# Antibody Fv designs against a YhbY family RNA-binding protein

The target is an archaeal YhbY family RNA-binding protein, or possibly one domain of it: MENLRKRLNTSKPSVRIGKAGTDNIIEEIKRQLEDNGLIKIRVLKAARSERSTGEIAKEVADATNSEIIQIVGNSFGLLRRRRSLHTR

Starting Fv, numbered sequentially along each chain: VH: QVQLVQSGAEVKKPGSSVKVSCKASGGSVVGNYIGWVRQAPGQGLEWVGSVDFFDGKTNYARKFQGRVTITADKSSNIAYMELTSLRFEDTAVYYCARLQVLYDDPEDKTQLKGINVWGQGTTVTVSS VL: QSALTQPPSASGSPGQSVTISCTGTYNDVGYGDYVSWYQQHAGKVPKLMIFEVDRRRSGVPDRFSGSKSGNTASLTVSGLQAEDEADYYCSSYDYSTGNLVFGGGTKLTVL

Predicted complex (target, then binder):
Amino acid sequence: MENLRKRLNTSKPSVRIGKAGTDNIIEEIKRQLEDNGLIKIRVLKAARSERSTGEIAKEVADATNSEIIQIVGNSFGLLRRRRSLHTR
Amino acid sequence: QVQLVQSGAEVKKPGSSVKVSCKASGGSVVGNYIGWVRQAPGQGLEWVGSVDFFDGKTNYARKFQGRVTITADKSSNIAYMELTSLRFEDTAVYYCARLQVLYDDPEDKTQLKGINVWGQGTTVTVSS
Amino acid sequence: QSALTQPPSASGSPGQSVTISCTGTYNDVGYGDYVSWYQQHAGKVPKLMIFEVDRRRSGVPDRFSGSKSGNTASLTVSGLQAEDEADYYCSSYDYSTGNLVFGGGTKLTVL
């Protein structure tokens, strides 16, 4: 966990959430999680007028079935949860 | 979108070395792992090894251990593969590749799932 | 040496289905869920088609499907089209070494 937070701290956001709708943001986040396993998301001021960064992070994590690693300022990191076909 | 651009073709003599570069541009660098895959003429794909840009940690296929060095320059976003003591059978197209990864916390292990972006390839010809 | 065995060739007529096998070991194909399939047309770079055994990459037609049983993964191409003629490679994460390994490739011919 500490190593993952270090990776996030030294990285630029790959997704920005602004006032524009969320139509393709969830699918883009899923795609990036599939490829990278770990992503950093920036929440722009226009997106935070009615919801906190923490509330947005929880909503996005639930929609993408991912884990919140940290929330720092107006950015948060998502970790892709492990998929296992063998544990069925 | 991530793009990988490799250095140009090389012609080398047996016993010499080659160093191929791979510049990654676009996209996120958070999980930036670069691998190297080669393909000899008329042959299949062969894994060479990988590097993690975060800490420079490498993992080499046994066949290349001792002859290959893979490095990453985080500031320029360029990966390198150097192969020494070249032989005729090292003649191949060398691809760099952006890797799909899974972080296995709490063991802090990274597993490689596959390759989502390929460079254009660099032809290395070993000839007398 | 790669531990992943593919048939060197496969063929089918337009509209038919073809299945390409990829047999590994307990330490790679049999161990986990990180089997991928790549398509390579002559003179081109490989393209990721299937990852995590059975997940299609965005933009890949649903006539491409993947599965595995035990130490053998399979790529099935249904509704064959002329453009499906290519070389196909499987790969797997090898849990014993931490590297990827590839199959030898299968040349798919559309008759």

All structures and binding effects here are computed predictions, with no experiment behind them.

## Heavy-chain D52S + light-chain R55G

Heavy-chain D52S + light-chain R55G is predicted to impair binding relative to the starting Fv, the initial parent. In the parent, heavy-chain Asp52 forms a salt bridge with target Arg7, and light-chain Arg55 forms one with target Glu34. Neither replacement is charged, and the model cannot place the mutant reliably. Either loss could be responsible, and the parent stays.

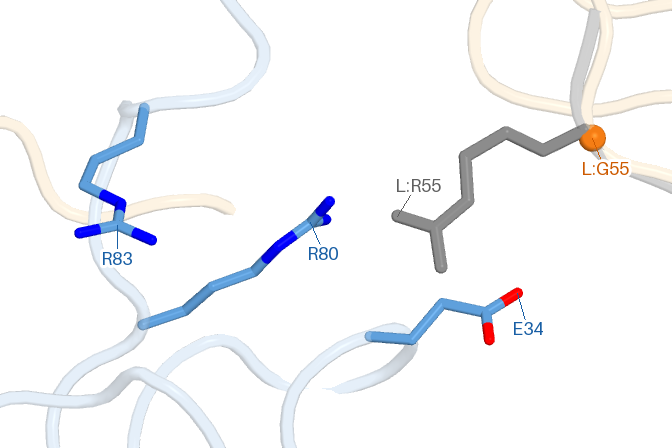
Light-chain R55G near target Glu34, Arg80 and Arg83, with the old side chain in gray, the new in orange and target residues in blue. Throughout, dashed lines are the polar contacts of just the one model drawn; some don't hold up in repeat predictions, and the text doesn't count them.

## Light-chain Y31L

With light-chain Y31L, predicted binding is reduced, and the mutation is dropped. Tyr31 in CDR-L1 has no consistent target contact, so contacts do not explain why the leucine variant's binding mode becomes uncertain.

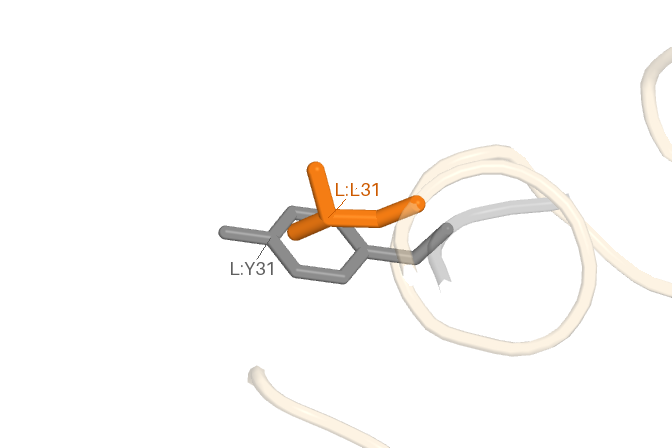
Light-chain Y31L, with no target residue near enough to draw.

## Light-chain D33T + F51L + V53F

The modelled interface deteriorates with light-chain D33T + F51L + V53F. Asp33 only grazes target Arg83 and His86, framework Phe51 rests against target Glu34, and Val53 has no stable contact. No dependable complex emerges, the three effects cannot be separated, and none of the mutations is kept.

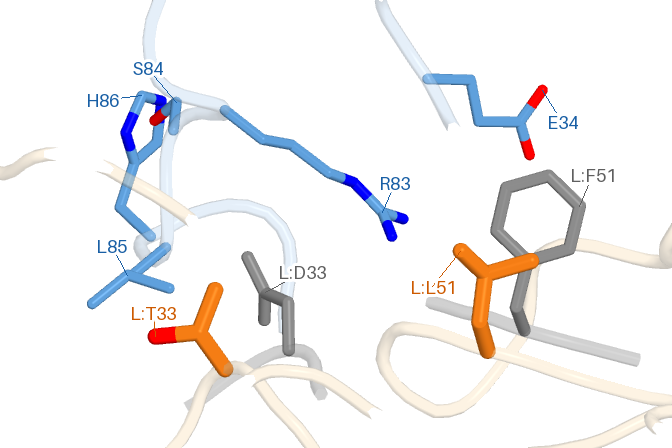
Light-chain D33T + F51L with target Glu34, Arg83, Ser84, Leu85 and His86.

## Heavy-chain L102Y

Heavy-chain L102Y is predicted to improve binding. Leu102 in CDR-H3 only brushes target Arg80 and Arg82, whereas tyrosine packs against Arg82. An aromatic ring offers a flat face to arginine's long side chain, which probably outweighs the lost hydrogen bond between heavy-chain Asp108 and target Asn3. This design becomes the parent.

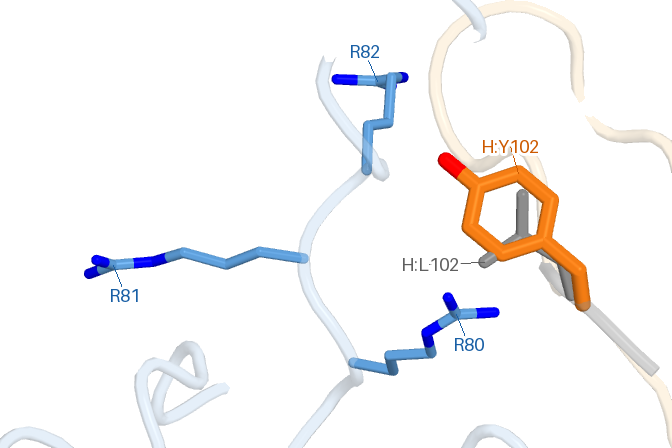
Heavy-chain L102Y beside target Arg80, Arg81 and Arg82.

## Heavy-chain R98I + D105N + light-chain D33E

Predicted binding is sharply reduced by heavy-chain R98I + D105N + light-chain D33E. In the parent, heavy-chain Arg98 hydrogen-bonds to target Asn36, while heavy-chain Asp105 bonds to the backbone of target Met1 and contacts Met1 and Leu4. Light-chain Asp33 lies at the fringe. Isoleucine cannot replace the arginine's hydrogen bond, a plausible but unisolated cause of the unresolved complex. The set is discarded.

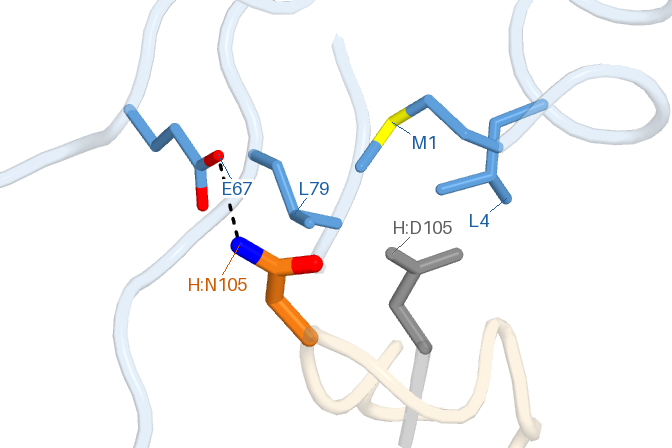
Heavy-chain D105N with target Met1, Leu4, Glu67 and Leu79.

## Heavy-chain Y102R

Heavy-chain Y102R is predicted to diminish binding greatly. It replaces the ring lying against target Arg82 with a positive charge in an arginine-rich region. Repulsion may be why no credible arrangement is found, since uncharged leucine and tyrosine are both accommodated. Tyr102 stays.

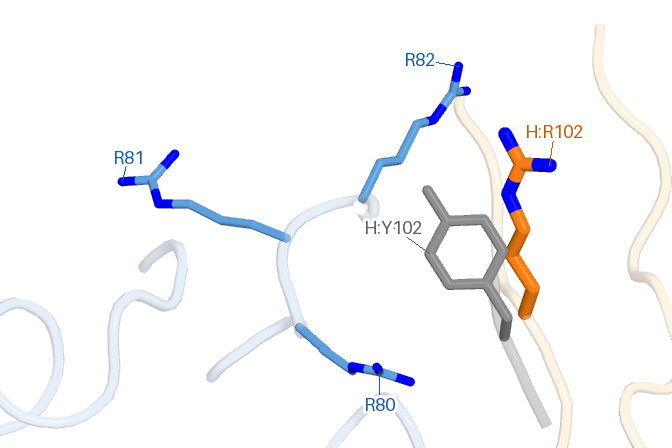
Heavy-chain Y102R near target Arg80, Arg81 and Arg82.

## Heavy-chain D105P

The modelled interface improves with heavy-chain D105P. Proline gives up the aspartate's hydrogen bond to target Met1 and its contact with Leu4, and packs against target Met1 and Leu79. A nonpolar ring likely suits these hydrophobic neighbours and may also stiffen CDR-H3. The mutation is carried forward, although heavy-chain Ser28 loses contact with target Ser14, and light-chain Phe51 and Arg55 stop packing against target Glu34.

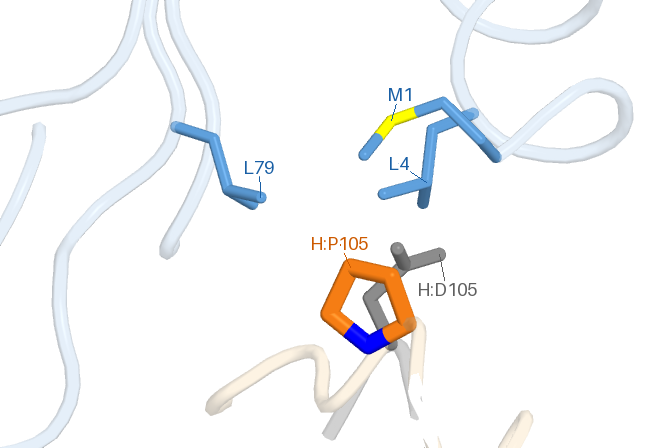
Heavy-chain D105P with target Met1, Leu4 and Leu79.

## Light-chain E52F

Light-chain E52F is predicted to impair binding severely. Glu52 in CDR-L2 forms salt bridges with target Arg80 and Arg83, plus a backbone hydrogen bond to Arg83. Phenylalanine cannot balance either charge, which likely explains why the model no longer settles on a complex. Glu52 is retained.

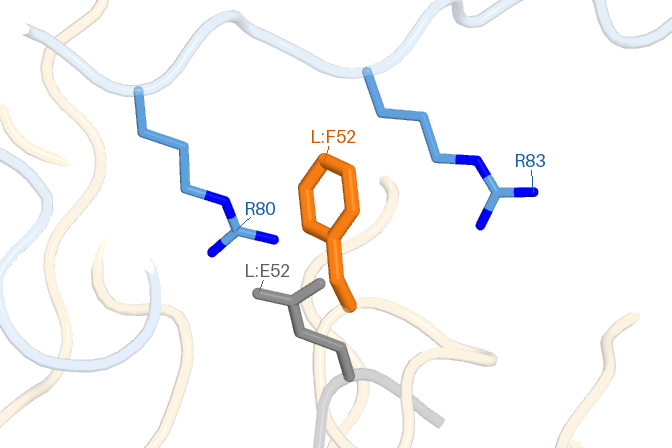
Light-chain E52F beside target Arg80 and Arg83.

## Light-chain R55K

Predicted binding is essentially unchanged by light-chain R55K. Like arginine, lysine pairs with target Glu34 while sitting near the like charges of target Arg80 and Arg83. Its packing against Arg83 is lost, and light-chain Phe51 regains contact with Glu34. The two basic residues appear interchangeable here, and the parent keeps Arg55.

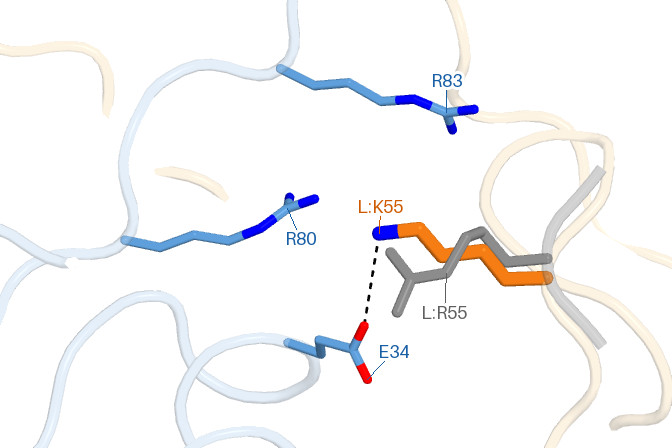
Light-chain R55K among target Glu34, Arg80 and Arg83.

## Heavy-chain Y33W + Y103E

With heavy-chain Y33W + Y103E, the modelled interface deteriorates badly. Tyr33 in CDR-H1 just reaches target Arg7, while Tyr103 in CDR-H3 lies against target Leu4, Arg7, Gly37, Leu38 and Leu79. Putting a charge into that largely hydrophobic site is the likelier reason the mutant has no trustworthy placement, though the bulkier tryptophan may contribute. Neither mutation is kept.

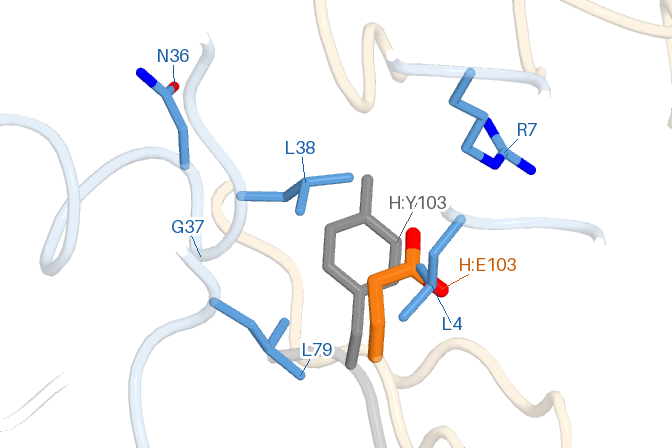
Heavy-chain Y103E with target Leu4, Arg7, Asn36, Gly37, Leu38 and Leu79.

## Heavy-chain D52N

Heavy-chain D52N is predicted to diminish binding sharply. Asparagine has nearly the shape of aspartate but cannot form the salt bridge to target Arg7, and the binding mode becomes uncertain. This lone mutation suggests that the charge itself matters at this CDR-H2 position. Asp52 stays.

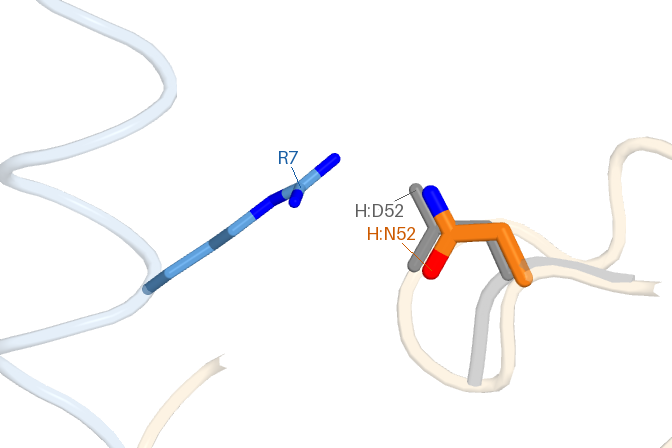
Heavy-chain D52N facing target Arg7.

## Heavy-chain Y33F + Q111Y

Predicted binding is improved by heavy-chain Y33F + Q111Y, and both enter the parent. Position 33 only skims target Arg7 before and after, and position 111 makes no lasting contact. Elsewhere, heavy-chain Val101 gains a backbone hydrogen bond with target Gly37, and light-chain Phe51 packs against target Glu34 again. The benefit may be indirect and cannot be assigned to either mutation.

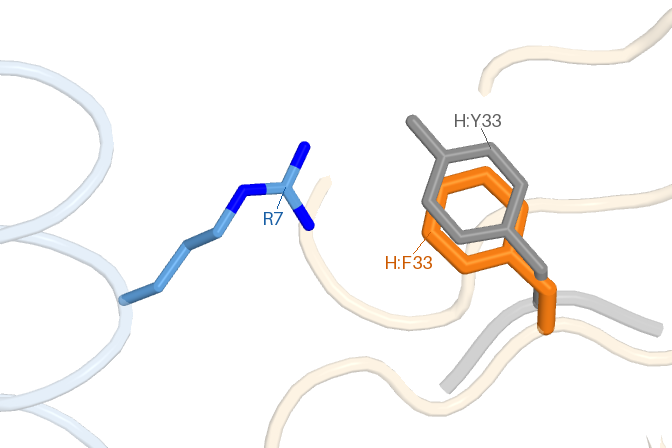
Heavy-chain Y33F next to target Arg7.

## Heavy-chain G31W

Heavy-chain G31W is predicted to impair binding heavily. Gly31 in CDR-H1 hardly meets target Asn36, whereas tryptophan packs against target Asn3, Leu4, Arg7 and Leu38. The Fv shifts, giving heavy-chain Ser28 and Val30 new contacts but breaking the hydrogen bonds from heavy-chain Gln100 and Val101 to target Asp35. The large ring seems to gain contacts by displacing more valuable ones, and glycine is kept.

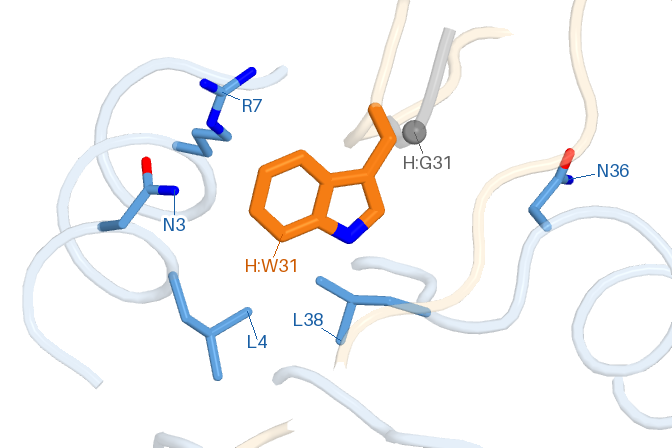
Heavy-chain G31W with target Asn3, Leu4, Arg7, Asn36 and Leu38.

## Heavy-chain D52I + light-chain D33G

Predicted binding falls steeply with heavy-chain D52I + light-chain D33G. The mutations remove the heavy-chain salt bridge to target Arg7 and the light-chain side chain that contacts target Leu85, and no convincing complex results. Given D52N, losing heavy-chain Asp52 could suffice, so this says little about light-chain Gly33. The parent is unchanged.

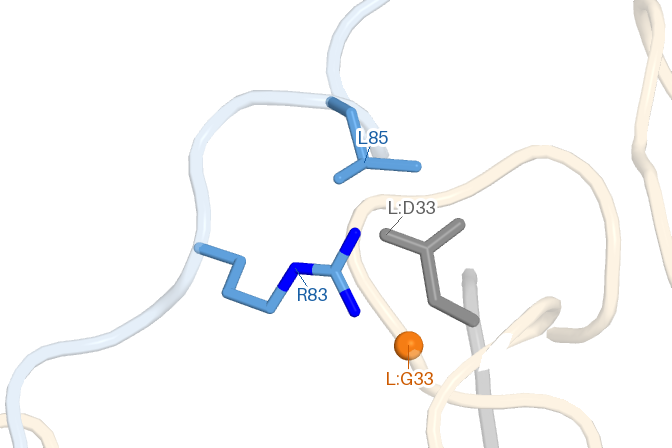
Light-chain D33G near target Arg83 and Leu85.

## Heavy-chain Q100M + V101P + Y103F

Heavy-chain Q100M + V101P + Y103F is predicted to boost binding. Met100 trades glutamine's hydrogen bond to target Asp35 for packing across target Glu34 and Asp35. Pro101 rests on target Asn36, replacing valine's backbone hydrogen bonds to target Asp35 and Gly37. Phe103 keeps the tyrosine's contacts except target Leu79.

Elsewhere, heavy-chain Asp104 gains a salt bridge to target Arg82, and heavy-chain Asn116 stops packing against target Asp35. Better nonpolar fit and a more rigid CDR-H3 may offset the lost hydrogen bonds, though no mutation is isolated. All three are carried forward.

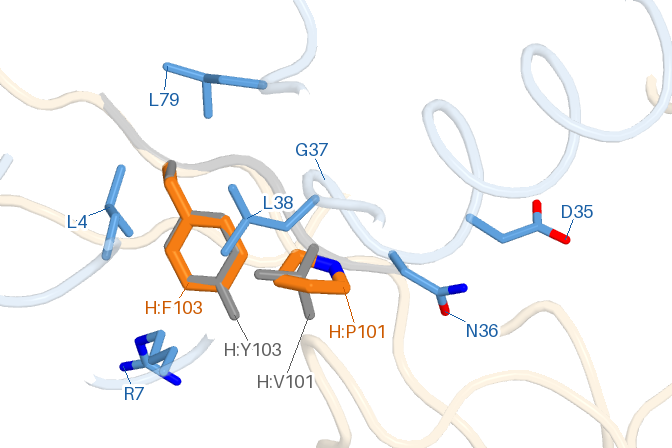
Heavy-chain Y103F + V101P with target Leu4, Arg7, Asp35, Asn36, Gly37, Leu38 and Leu79.

## Heavy-chain K113E + light-chain Y95R

The modelled interface improves with heavy-chain K113E + light-chain Y95R, and both are kept. Heavy-chain Lys113 bonds to target Glu34 but sits near the like charge of target Arg80. Glutamate instead forms salt bridges with target Arg80 and Arg82. Light-chain position 95 has no regular contact either way, so the charge reversal is the likelier cause, although it is not tested alone.

Target Arg82 also gains a backbone hydrogen bond with light-chain Asp33, while losing its bonds to heavy-chain Tyr102 and Asp104. Heavy-chain Phe103 now reaches target Leu79.

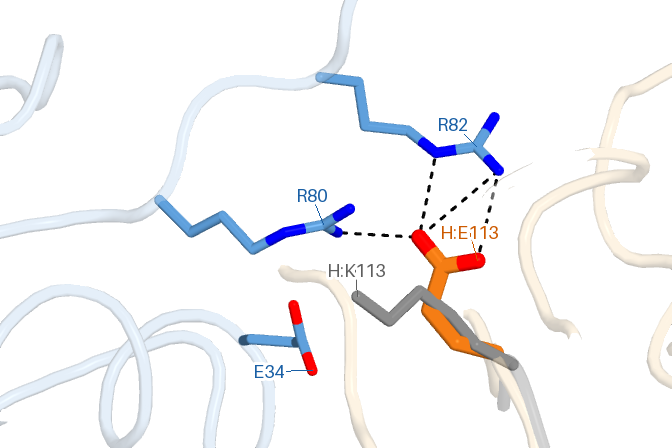
Heavy-chain K113E with target Glu34, Arg80 and Arg82.

## Resulting design

The best design has a confidently modelled interface and is predicted to bind far better than the starting Fv. It carries heavy-chain Y33F + Q100M + V101P + L102Y + Y103F + D105P + Q111Y + K113E and light-chain Y95R.

Sequence: VH: QVQLVQSGAEVKKPGSSVKVSCKASGGSVVGNFIGWVRQAPGQGLEWVGSVDFFDGKTNYARKFQGRVTITADKSSNIAYMELTSLRFEDTAVYYCARLMPYFDPPEDKTYLEGINVWGQGTTVTVSS VL: QSALTQPPSASGSPGQSVTISCTGTYNDVGYGDYVSWYQQHAGKVPKLMIFEVDRRRSGVPDRFSGSKSGNTASLTVSGLQAEDEADYYCSSYDRSTGNLVFGGGTKLTVL

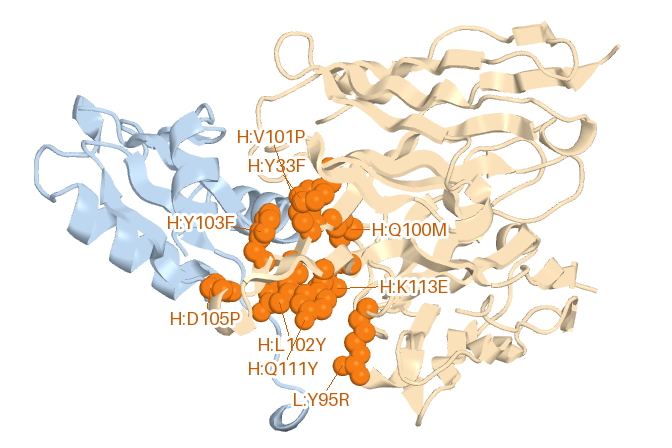
The whole final complex, with the target in pale blue, the Fv in pale orange and side chains that differ from the start as orange spheres.

## What the target wants from a binder

The predictions favor acidic side chains facing the target's arginines: heavy-chain Asp52 at Arg7, light-chain Glu52 at Arg80 and Arg83, and probably heavy-chain Glu113 at Arg80 and Arg82. An aromatic residue at heavy-chain 102 also suits target Arg82.

At the hydrophobic patch around target Leu4, Leu38 and Leu79, they favor an aromatic ring at heavy-chain 103, with proline at 105 against target Met1 and Leu79. Target Glu34, Asp35 and Asn36 take mixed partners: packing from heavy-chain Met100 and Pro101, hydrogen bonds from heavy-chain Arg98 and Asn116, and salt bridges from light-chain Arg57.

The predictions argue against neutralizing position 52 on either chain, positive charge at heavy-chain 102, tryptophan's bulk at heavy-chain 31 and, less certainly, charge at heavy-chain 103. They also favor keeping light-chain Tyr31, even though it makes no consistent contact with the target.